The target is a type II toxin-antitoxin system RelE family toxin from Shinella sp.

Target sequence: MKKVIYSKHVLKAFNQMPADDVRRIRSKFLQYASDPASMANNVKRLQGLEYYRLRVGDWRAIFREDGLIVDVIKVARRDTIYKGIPE

Starting minibinder sequence: SADEIVDLIINLSKKSGKPIQSVAVPILIYTGMDEKQRKELLKALKKRLPKEDFKKVFKVFKDIFD

The predicted pose of the binder on its target:
Amino acid sequence: MKKVIYSKHVLKAFNQMPADDVRRIRSKFLQYASDPASMANNVKRLQGLEYYRLRVGDWRAIFREDGLIVDVIKVARRDTIYKGIPE
Amino acid sequence: SADEIVDLIINLSKKSGKPIQSVAVPILIYTGMDEKQRKELLKALKKRLPKEDFKKVFKVFKDIFD
């Protein structure tokens, strides 16, 4: 099982979030680290980047990983402004 | 301003050789930027980037936020 590490920026964001949401995100990262396949529907590789996105309710967490660690670098709330911008 | 940020994004991508989305997306998701500022930046990116480059930025943005 890989170790889950949260960046300083993520820990700061966690302090400003509902505690239940923080617990859900932490729980989902532990699940991912233990059994990545169980999280396949929530995890997506970001095209052209060496990062992944984990979806947890209204939250999106950006992380990278290697053989030893899952490194969580950013957490952001869902944002739908892109739907009002024509491609 | 949004145009100044686009200038920065373009210049950083050119000098670093990194894909435009790897420079633009971290700025777009910066927590100090509110929804209005982010929307204005996306509009400016669409106006100023080549179509294929904007598609890459927008694709990553959509994949993050759904």
């Amino acid at each position: 099982m890989k170790k889950v590490i949260y960046s300083k920026h993520v820990l700061k964001a966690f302090n400003q979030m509902p505690a239940d949401d923080v617990r859900r995100i932490r729980s989902k990262f532990l699940q991912y680290a233990s059994d990545p396949a169980s999280m396949a529907n929530n995890v997506k590789r970001l095209q052209g980047l060496e990062y992944y996105r984990l979806r947890v309710g209204d939250w999106r967490a950006i992380f990278r990983e290697d053989g030893l660690i899952v490194d969580v670098i950013k957490v952001a709330r869902r944002d739908t402004i892109y739907k009002g911008i024509p491609e | 301003s949004a145009d100044e940020i686009v200038d920065l994004i373009i210049n950083l991508s050119k000098k670093s050789g990194k894909p435009i989305q790897s420079v633009a997306v971290p700025i777009l998701i910066y927590t100090g930027m509110d929804e209005k500022q982010r929307k204005e930046l996306l509009k400016a990116l669409k106006k100023r980037l080549p179509k294929e480059d904007f598609k890459k930025v927008f694709k990553v943005f959509k994949d993050i936020f759904d």

All structures and binding effects described here are computed predictions, not measurements.

## Variant 1

The binder's Ile29 (helix 2) rests against target Lys74 and hydrogen-bonds to it through the backbone, while its Lys43 (helix 3) grazes target Ile85. If we introduce I29M/K43I, does predicted binding go down?

No, it holds steady, and we keep the starting design. Met29 loses the hydrogen bond but adds target Ile62, and Ile43 settles against Ile85, perhaps an even trade.

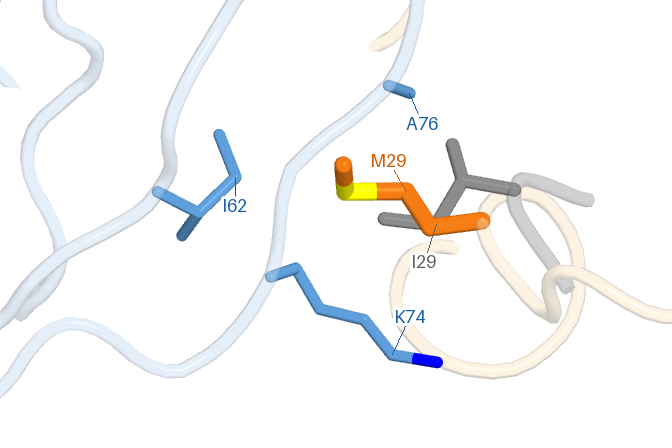
I29M near target Ile62, Lys74 and Ala76, with the old side chain gray, the new one orange and target residues blue. The close-ups each come from a single predicted structure, whose polar contacts are dashed; the text counts only contacts that most of the models share.

## Variant 2

The binder's Lys62 (helix 4) leans on target Tyr82 and forms a salt bridge with Glu87. Would K62T make the binder better?

Probably not; it looks unchanged and is set aside. Threonine keeps only the Tyr82 contact, suggesting that the salt bridge is dispensable.

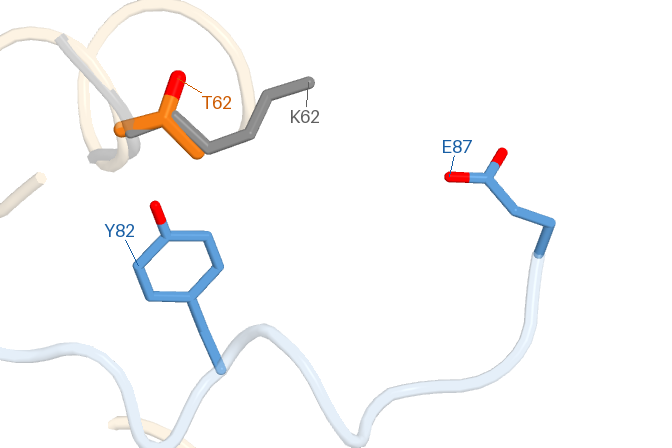
K62T beside target Tyr82 and Glu87.

## Variant 3

The binder's loop residue Pro19 brushes target Gly48, and its Phe61 (helix 4) lies against target Ile81 and Tyr82. Would P19A/F61W disrupt binding?

No, predicted binding looks undisturbed, though neither change is kept. Neither new residue holds a steady contact, but gains elsewhere may compensate, including binder Ile29 meeting target Tyr51 and Ile73.

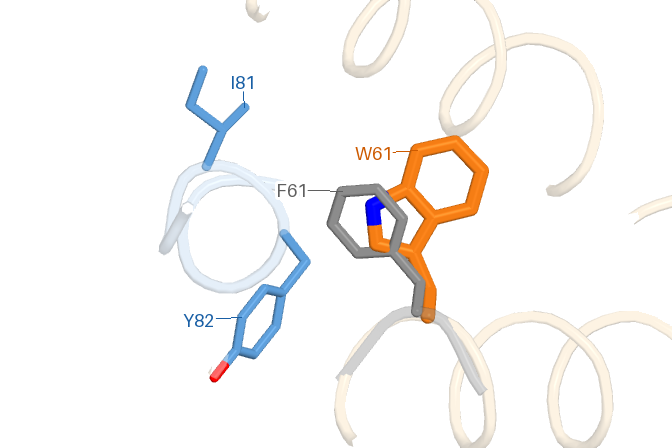
F61W with target Ile81 and Tyr82.

## Variant 4

Asp66, at the binder's tail, only skims target Arg55, Arg60 and Tyr82. How does D66G compare with the starting design in predicted affinity?

It outperforms it and becomes the best design so far. The Gly66 backbone hydrogen-bonds to Arg60, and binder helix 2 gains contact with target Tyr51 and Ile73. Glycine's flexibility may let the tail turn to make that bond.

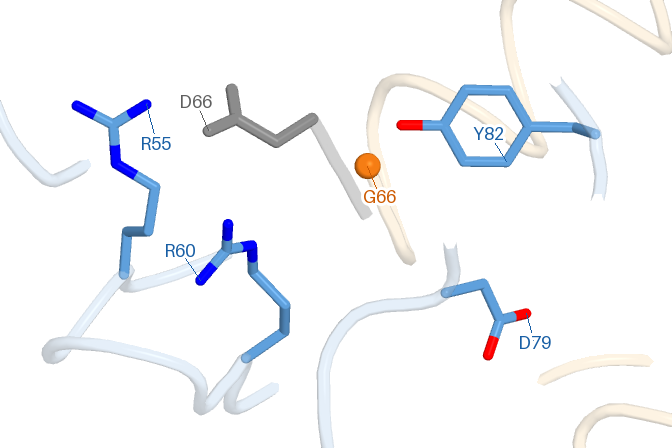
D66G among target Arg55, Arg60, Asp79 and Tyr82.

## Variant 5

The binder's Lys46 (helix 3) hydrogen-bonds to the backbone of target Pro86. Is K46M a stronger binder than the best design so far, or a weaker one?

Neither; it is predicted to bind equivalently, so lysine stays. Methionine lies along target Ile85 and Pro86, where nonpolar contact may make up for the lost bond.

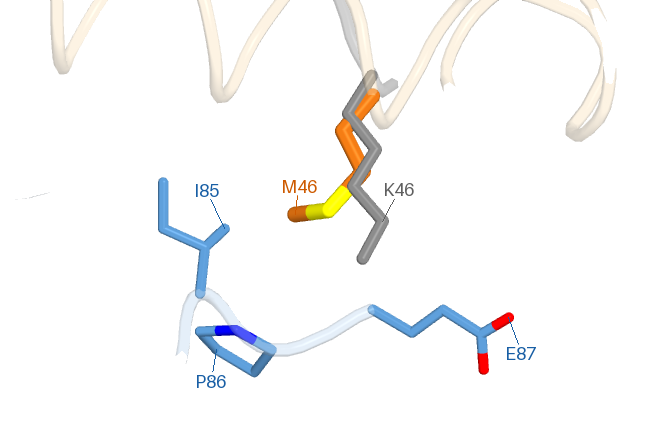
K46M beside target Ile85, Pro86 and Glu87.

## Variant 6

The binder's Phe65 (helix 4) contacts target Lys74, Ala76 and Asp79, sharing a backbone hydrogen bond with the last. If we introduce F65E, does binding go down?

Yes, predicted binding drops, and phenylalanine stays. Glu65 hydrogen-bonds to target Arg60 and Tyr82 and touches Arg78, but the binder shifts, losing helix 2 contacts with target Tyr51 and Ile73. The ring probably helps seat the whole binder.

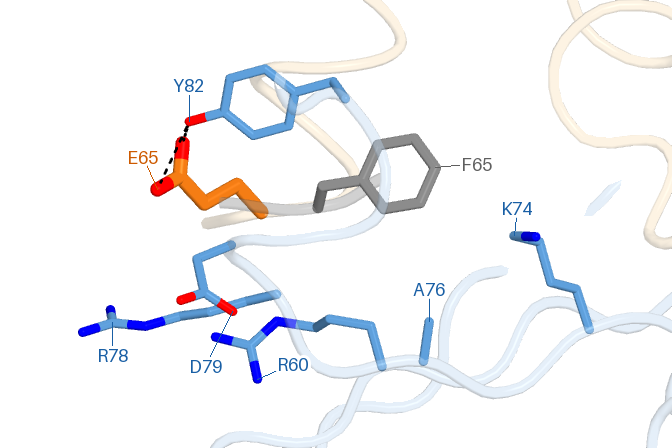
F65E amid target Arg60, Lys74, Ala76, Arg78, Asp79 and Tyr82.

## Variant 7

The binder's Ile5 (helix 1) has no lasting target contact, while its Val25 (helix 2) meets target Leu49 and Tyr51. Would I5L/V25L make the binder better?

Probably not; it looks unchanged and is not kept. Leu5 remains uninvolved, and Leu25 also reaches target Leu46. This hydrophobic patch seems to accept extra bulk without rewarding it.

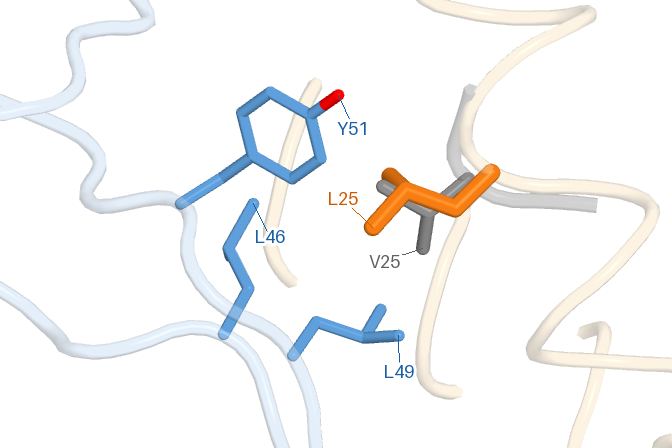
V25L with target Leu46, Leu49 and Tyr51.

## Variant 8

The binder's Lys39 (helix 3) touches target Ile81, and its Lys59 (helix 4) sits near another positive charge, target Lys44. Would K39E/K59Q disrupt binding?

No, modelled binding looks undisturbed, and the pair is set aside. Glu39 still touches Ile81, and Gln59 grazes Lys44. Relieving that repulsion apparently offers little, or is offset by contacts that binder Glu35 loses.

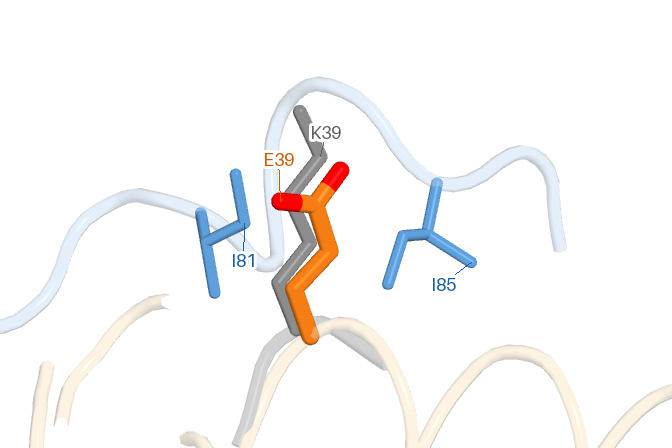
K39E near target Ile81 and Ile85.

## Variant 9

In binder helix 4, Ile64 nestles against target Leu46 and Ile62, while Lys59 neighbours target Lys44. How does K59Q/I64V compare with the best design so far?

Its predicted binding falls short, so it is dropped. The binder cannot be placed reliably, leaving no contacts to explain why. Since K59Q is tolerated in variant 8, the shorter valine is the likelier cause.

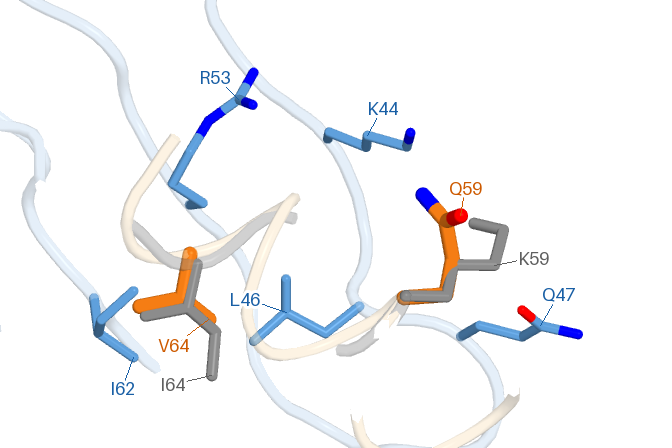
K59Q/I64V with target Lys44, Leu46 and Ile62.

## Variant 10

In binder helix 3, Glu35 hydrogen-bonds to the backbone of target Thr80 and Ile81 but crowds the similarly negative Asp79. Binder Lys39 touches Ile81. Is E35S/K39E a stronger binder or a weaker one?

A stronger one, by prediction, and both changes join D66G. Ser35 hydrogen-bonds to Asp79, while Glu39 keeps the Ile81 contact. Replacing repulsion with a hydrogen bond is a plausible reason, although E35S is not tested alone.

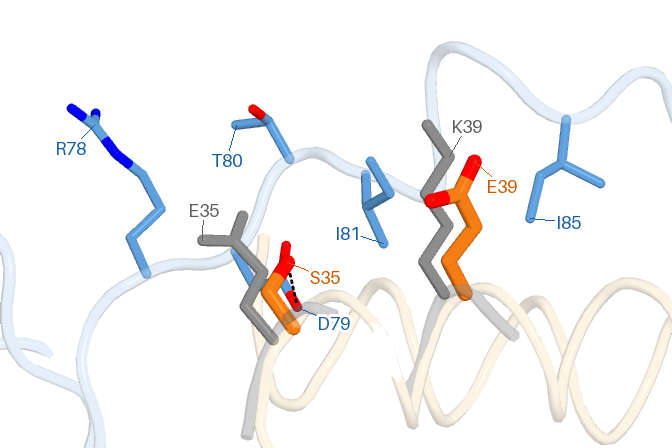
E35S/K39E beside target Asp79, Thr80 and Ile81.

## Variant 11

The binder's Ser22 (helix 2) hardly reaches target Leu49, and its loop residue Gly32 has no steady partner. If we introduce S22M/G32D, does binding go down?

No, predicted binding rises sharply, making this the best design so far. Met22 presses against Leu49, Asp32 brushes target Lys74, and helix 2 gains contacts with target Leu46 and Gln47. Better hydrophobic coverage and charge attraction may both help; their shares cannot be separated.

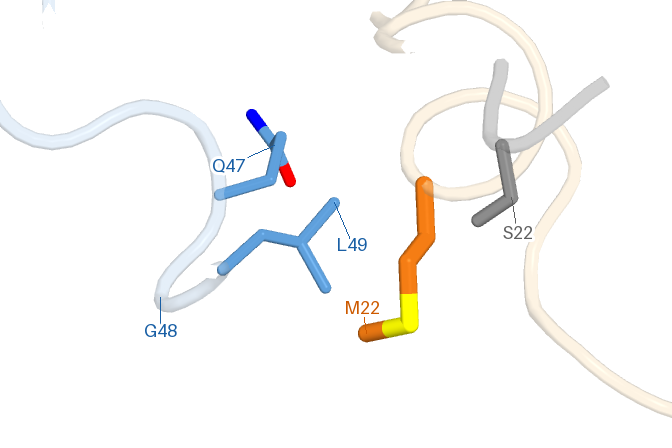
S22M near target Gln47, Gly48 and Leu49.

## Variant 12

The binder's Gln21 (helix 2) rests on target Gln47, and its Ser35 hydrogen-bonds to target Asp79. Would Q21L/S35R make the binder better?

Probably not; it looks far worse and is discarded. Arg35 gains a salt bridge to Asp79 and a hydrogen bond to target Thr80, but Leu21 only skims the surface, and binder Val25 loses target Leu46 and Gln47. Loosening helix 2 may outweigh the new bonds.

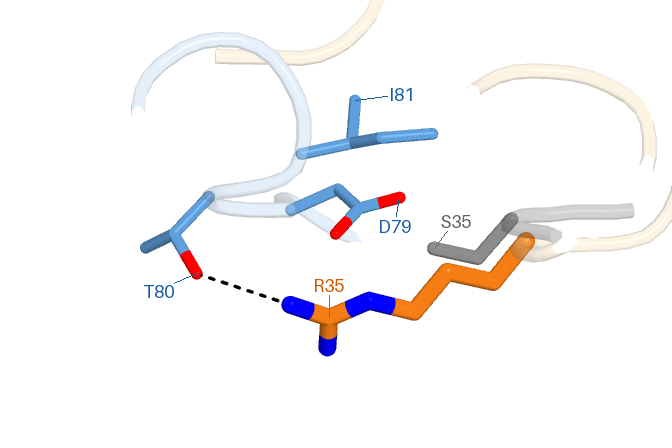
S35R with target Asp79, Thr80 and Ile81.

## Variant 13

In binder helix 2, Met22 covers target Leu49, and Leu28 grazes target Lys74. Would M22H/L28R disrupt binding?

Yes, predicted binding suffers, and neither change is kept. His22 contacts target Gly48 and Leu49, but Arg28 brings positive charge near Lys74, and helix 2 loses contacts with target Leu46 and Gln47. Either effect could be responsible, despite a new salt bridge from binder Asp32 to Lys74.

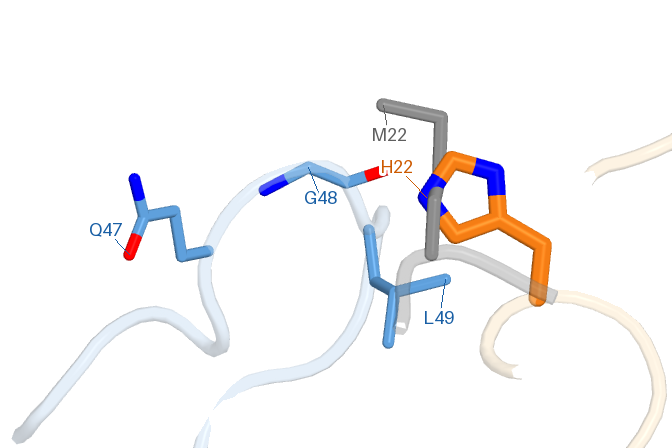
M22H beside target Gln47, Gly48 and Leu49.

## Variant 14

The binder's Ile29 now contacts target Tyr51, Ile62, Ile73 and Lys74. Its Asp63 (helix 4) forms a salt bridge with target Lys44 and a backbone hydrogen bond to Arg53. How does I29Y/D63P compare in predicted affinity?

It falls far short of the best design so far and is rejected. No trustworthy bound arrangement emerges, so reasons are guesses: tyrosine may be too bulky, while proline removes a charge and may distort the helix.

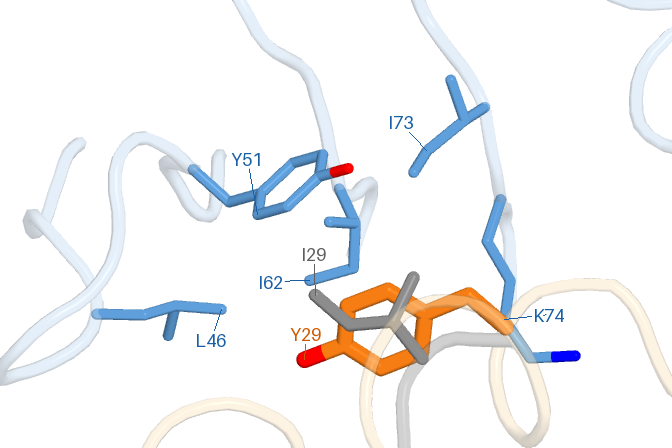
I29Y among target Tyr51, Ile62, Ile73 and Lys74.

## Variant 15

The binder's Phe58 (helix 4) lies against target Tyr82 and Glu87. Is F58L a stronger binder or a weaker one?

Neither; modelled binding is equivalent, so phenylalanine stays. Leucine makes only glancing contacts, but binder Phe54 and Lys55 now meet target Ile85 and Glu87 respectively, perhaps compensating.

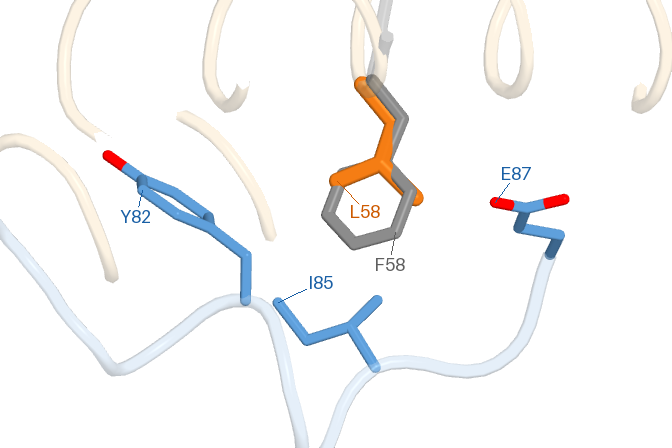
F58L near target Tyr82, Ile85 and Glu87.

## Variant 16

The binder's Gln21 contacts target Gln47, and its Phe54 (helix 4) brushes target Ile85. If we introduce Q21N/F54Y, does binding go down?

Yes, predicted binding drops steeply, and the pair is discarded. Tyr54 reaches target Glu87, but the shorter Asn21 has no steady partner, and binder Pro26 loses target Tyr51. As in variant 12, losing Gln21 may be costly, though neither variant isolates it.

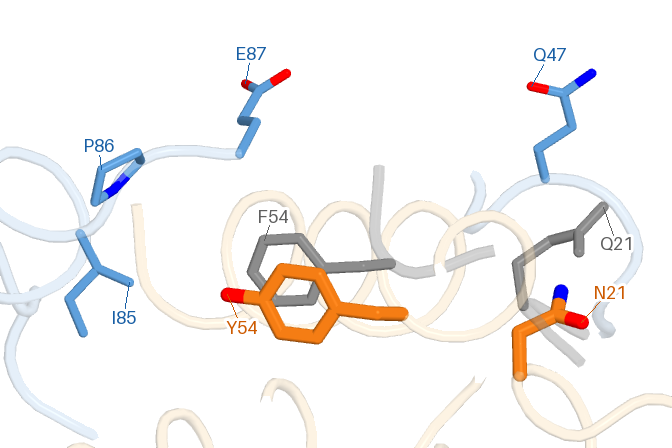
Q21N/F54Y with target Gln47, Ile85 and Glu87.

## Variant 17

The binder's Arg38 (helix 3) forms a salt bridge with target Asp79. Its Phe65 bonds to that residue's backbone and touches target Lys74. Would R38K/F65I make the binder better?

Probably not; it looks far worse and is dropped. Lys38 keeps the bridge but approaches the positive Lys74. Ile65 contacts target Arg60, Asp79 and Tyr82, yet loses the backbone bond to Asp79. Helix 2 sheds contacts, as with F65E, which suggests the ring matters without clearing R38K.

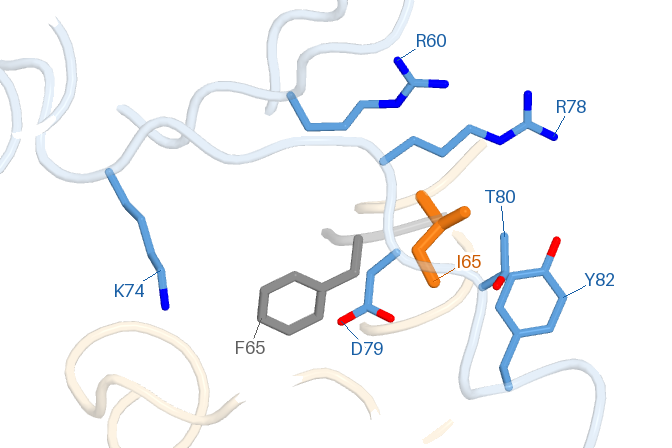
F65I amid target Arg60, Lys74, Asp79 and Tyr82.

## Variant 18

The binder's Met22 and Glu39 rest on target Leu49 and Ile81 respectively. Would M22D/E39V disrupt binding?

Yes, binding is predicted to weaken, so neither is adopted. Val39 retains Ile81, though binder Leu42 and Phe61 lose it, and Asp22 merely skims the target loop from Gln47 to Leu49. A short, charged side chain probably suits Leu49 poorly, but E39V may contribute.

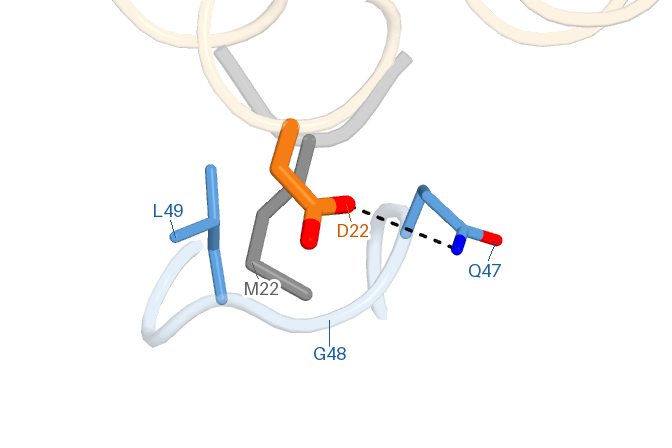
M22D near target Gln47, Gly48 and Leu49.

## Variant 19

The binder's Lys46 bonds to the backbone of target Pro86, and its Ile64 touches target Leu46 and Ile62. How does K46Y/I64M compare with the best design so far?

It matches it closely in predicted affinity and is not kept. Tyr46 lies against target Pro86 and Glu87, while Met64 retains only Ile62. Methionine may preserve enough hydrophobic reach where valine does not.

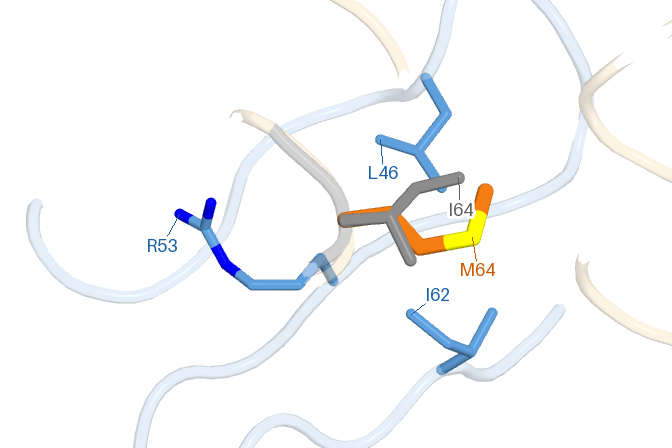
I64M beside target Leu46, Arg53 and Ile62.

## The resulting design

The best design overall comes from variant 11, carries S22M/G32D/E35S/K39E/D66G, and is predicted to bind far better than the start.

Final sequence: SADEIVDLIINLSKKSGKPIQMVAVPILIYTDMDSKQREELLKALKKRLPKEDFKKVFKVFKDIFG

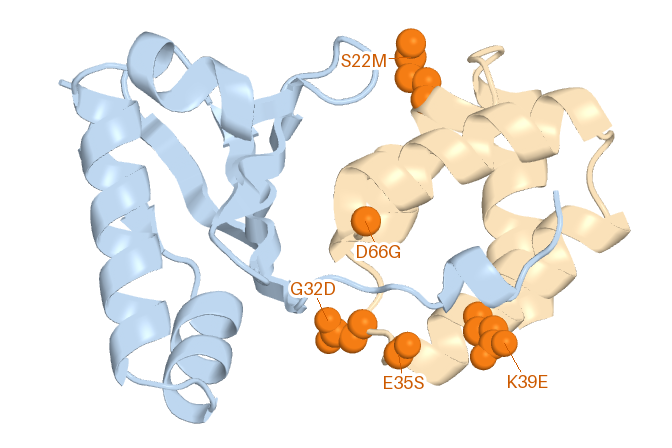
The final complex, with the target pale blue, the binder pale orange and side chains that differ from the start as orange spheres.

The predictions favor a hydrophobic face on binder helix 2, with Met22, Val25, Pro26, Ile29 and Tyr30 covering target Leu46, Leu49, Tyr51, Ile62 and Ile73, and binder Gln21 meeting target Gln47. On helix 3, they favor a small hydrogen-bonding Ser35 and a positive Arg38 facing target Asp79, with nonpolar Leu42 against target Ile81, Tyr82 and Ile85. At the binder's end, they favor acidic Asp63 near target Lys44, isoleucine or methionine at 64, aromatic Phe65, and a flexible Gly66 bonding to target Arg60.

Binder positions 46, 58 and 62 appear forgiving. The predictions argue against replacing the binder's Phe65 and, less certainly because the changes come in pairs, against replacing its Gln21, shortening Ile64, or placing a polar residue at 22, tyrosine at 29 or proline at 63. They also hint at keeping like charges away from target Lys74 and Asp79. New bonds elsewhere seldom appear to repay a loosening of helix 2.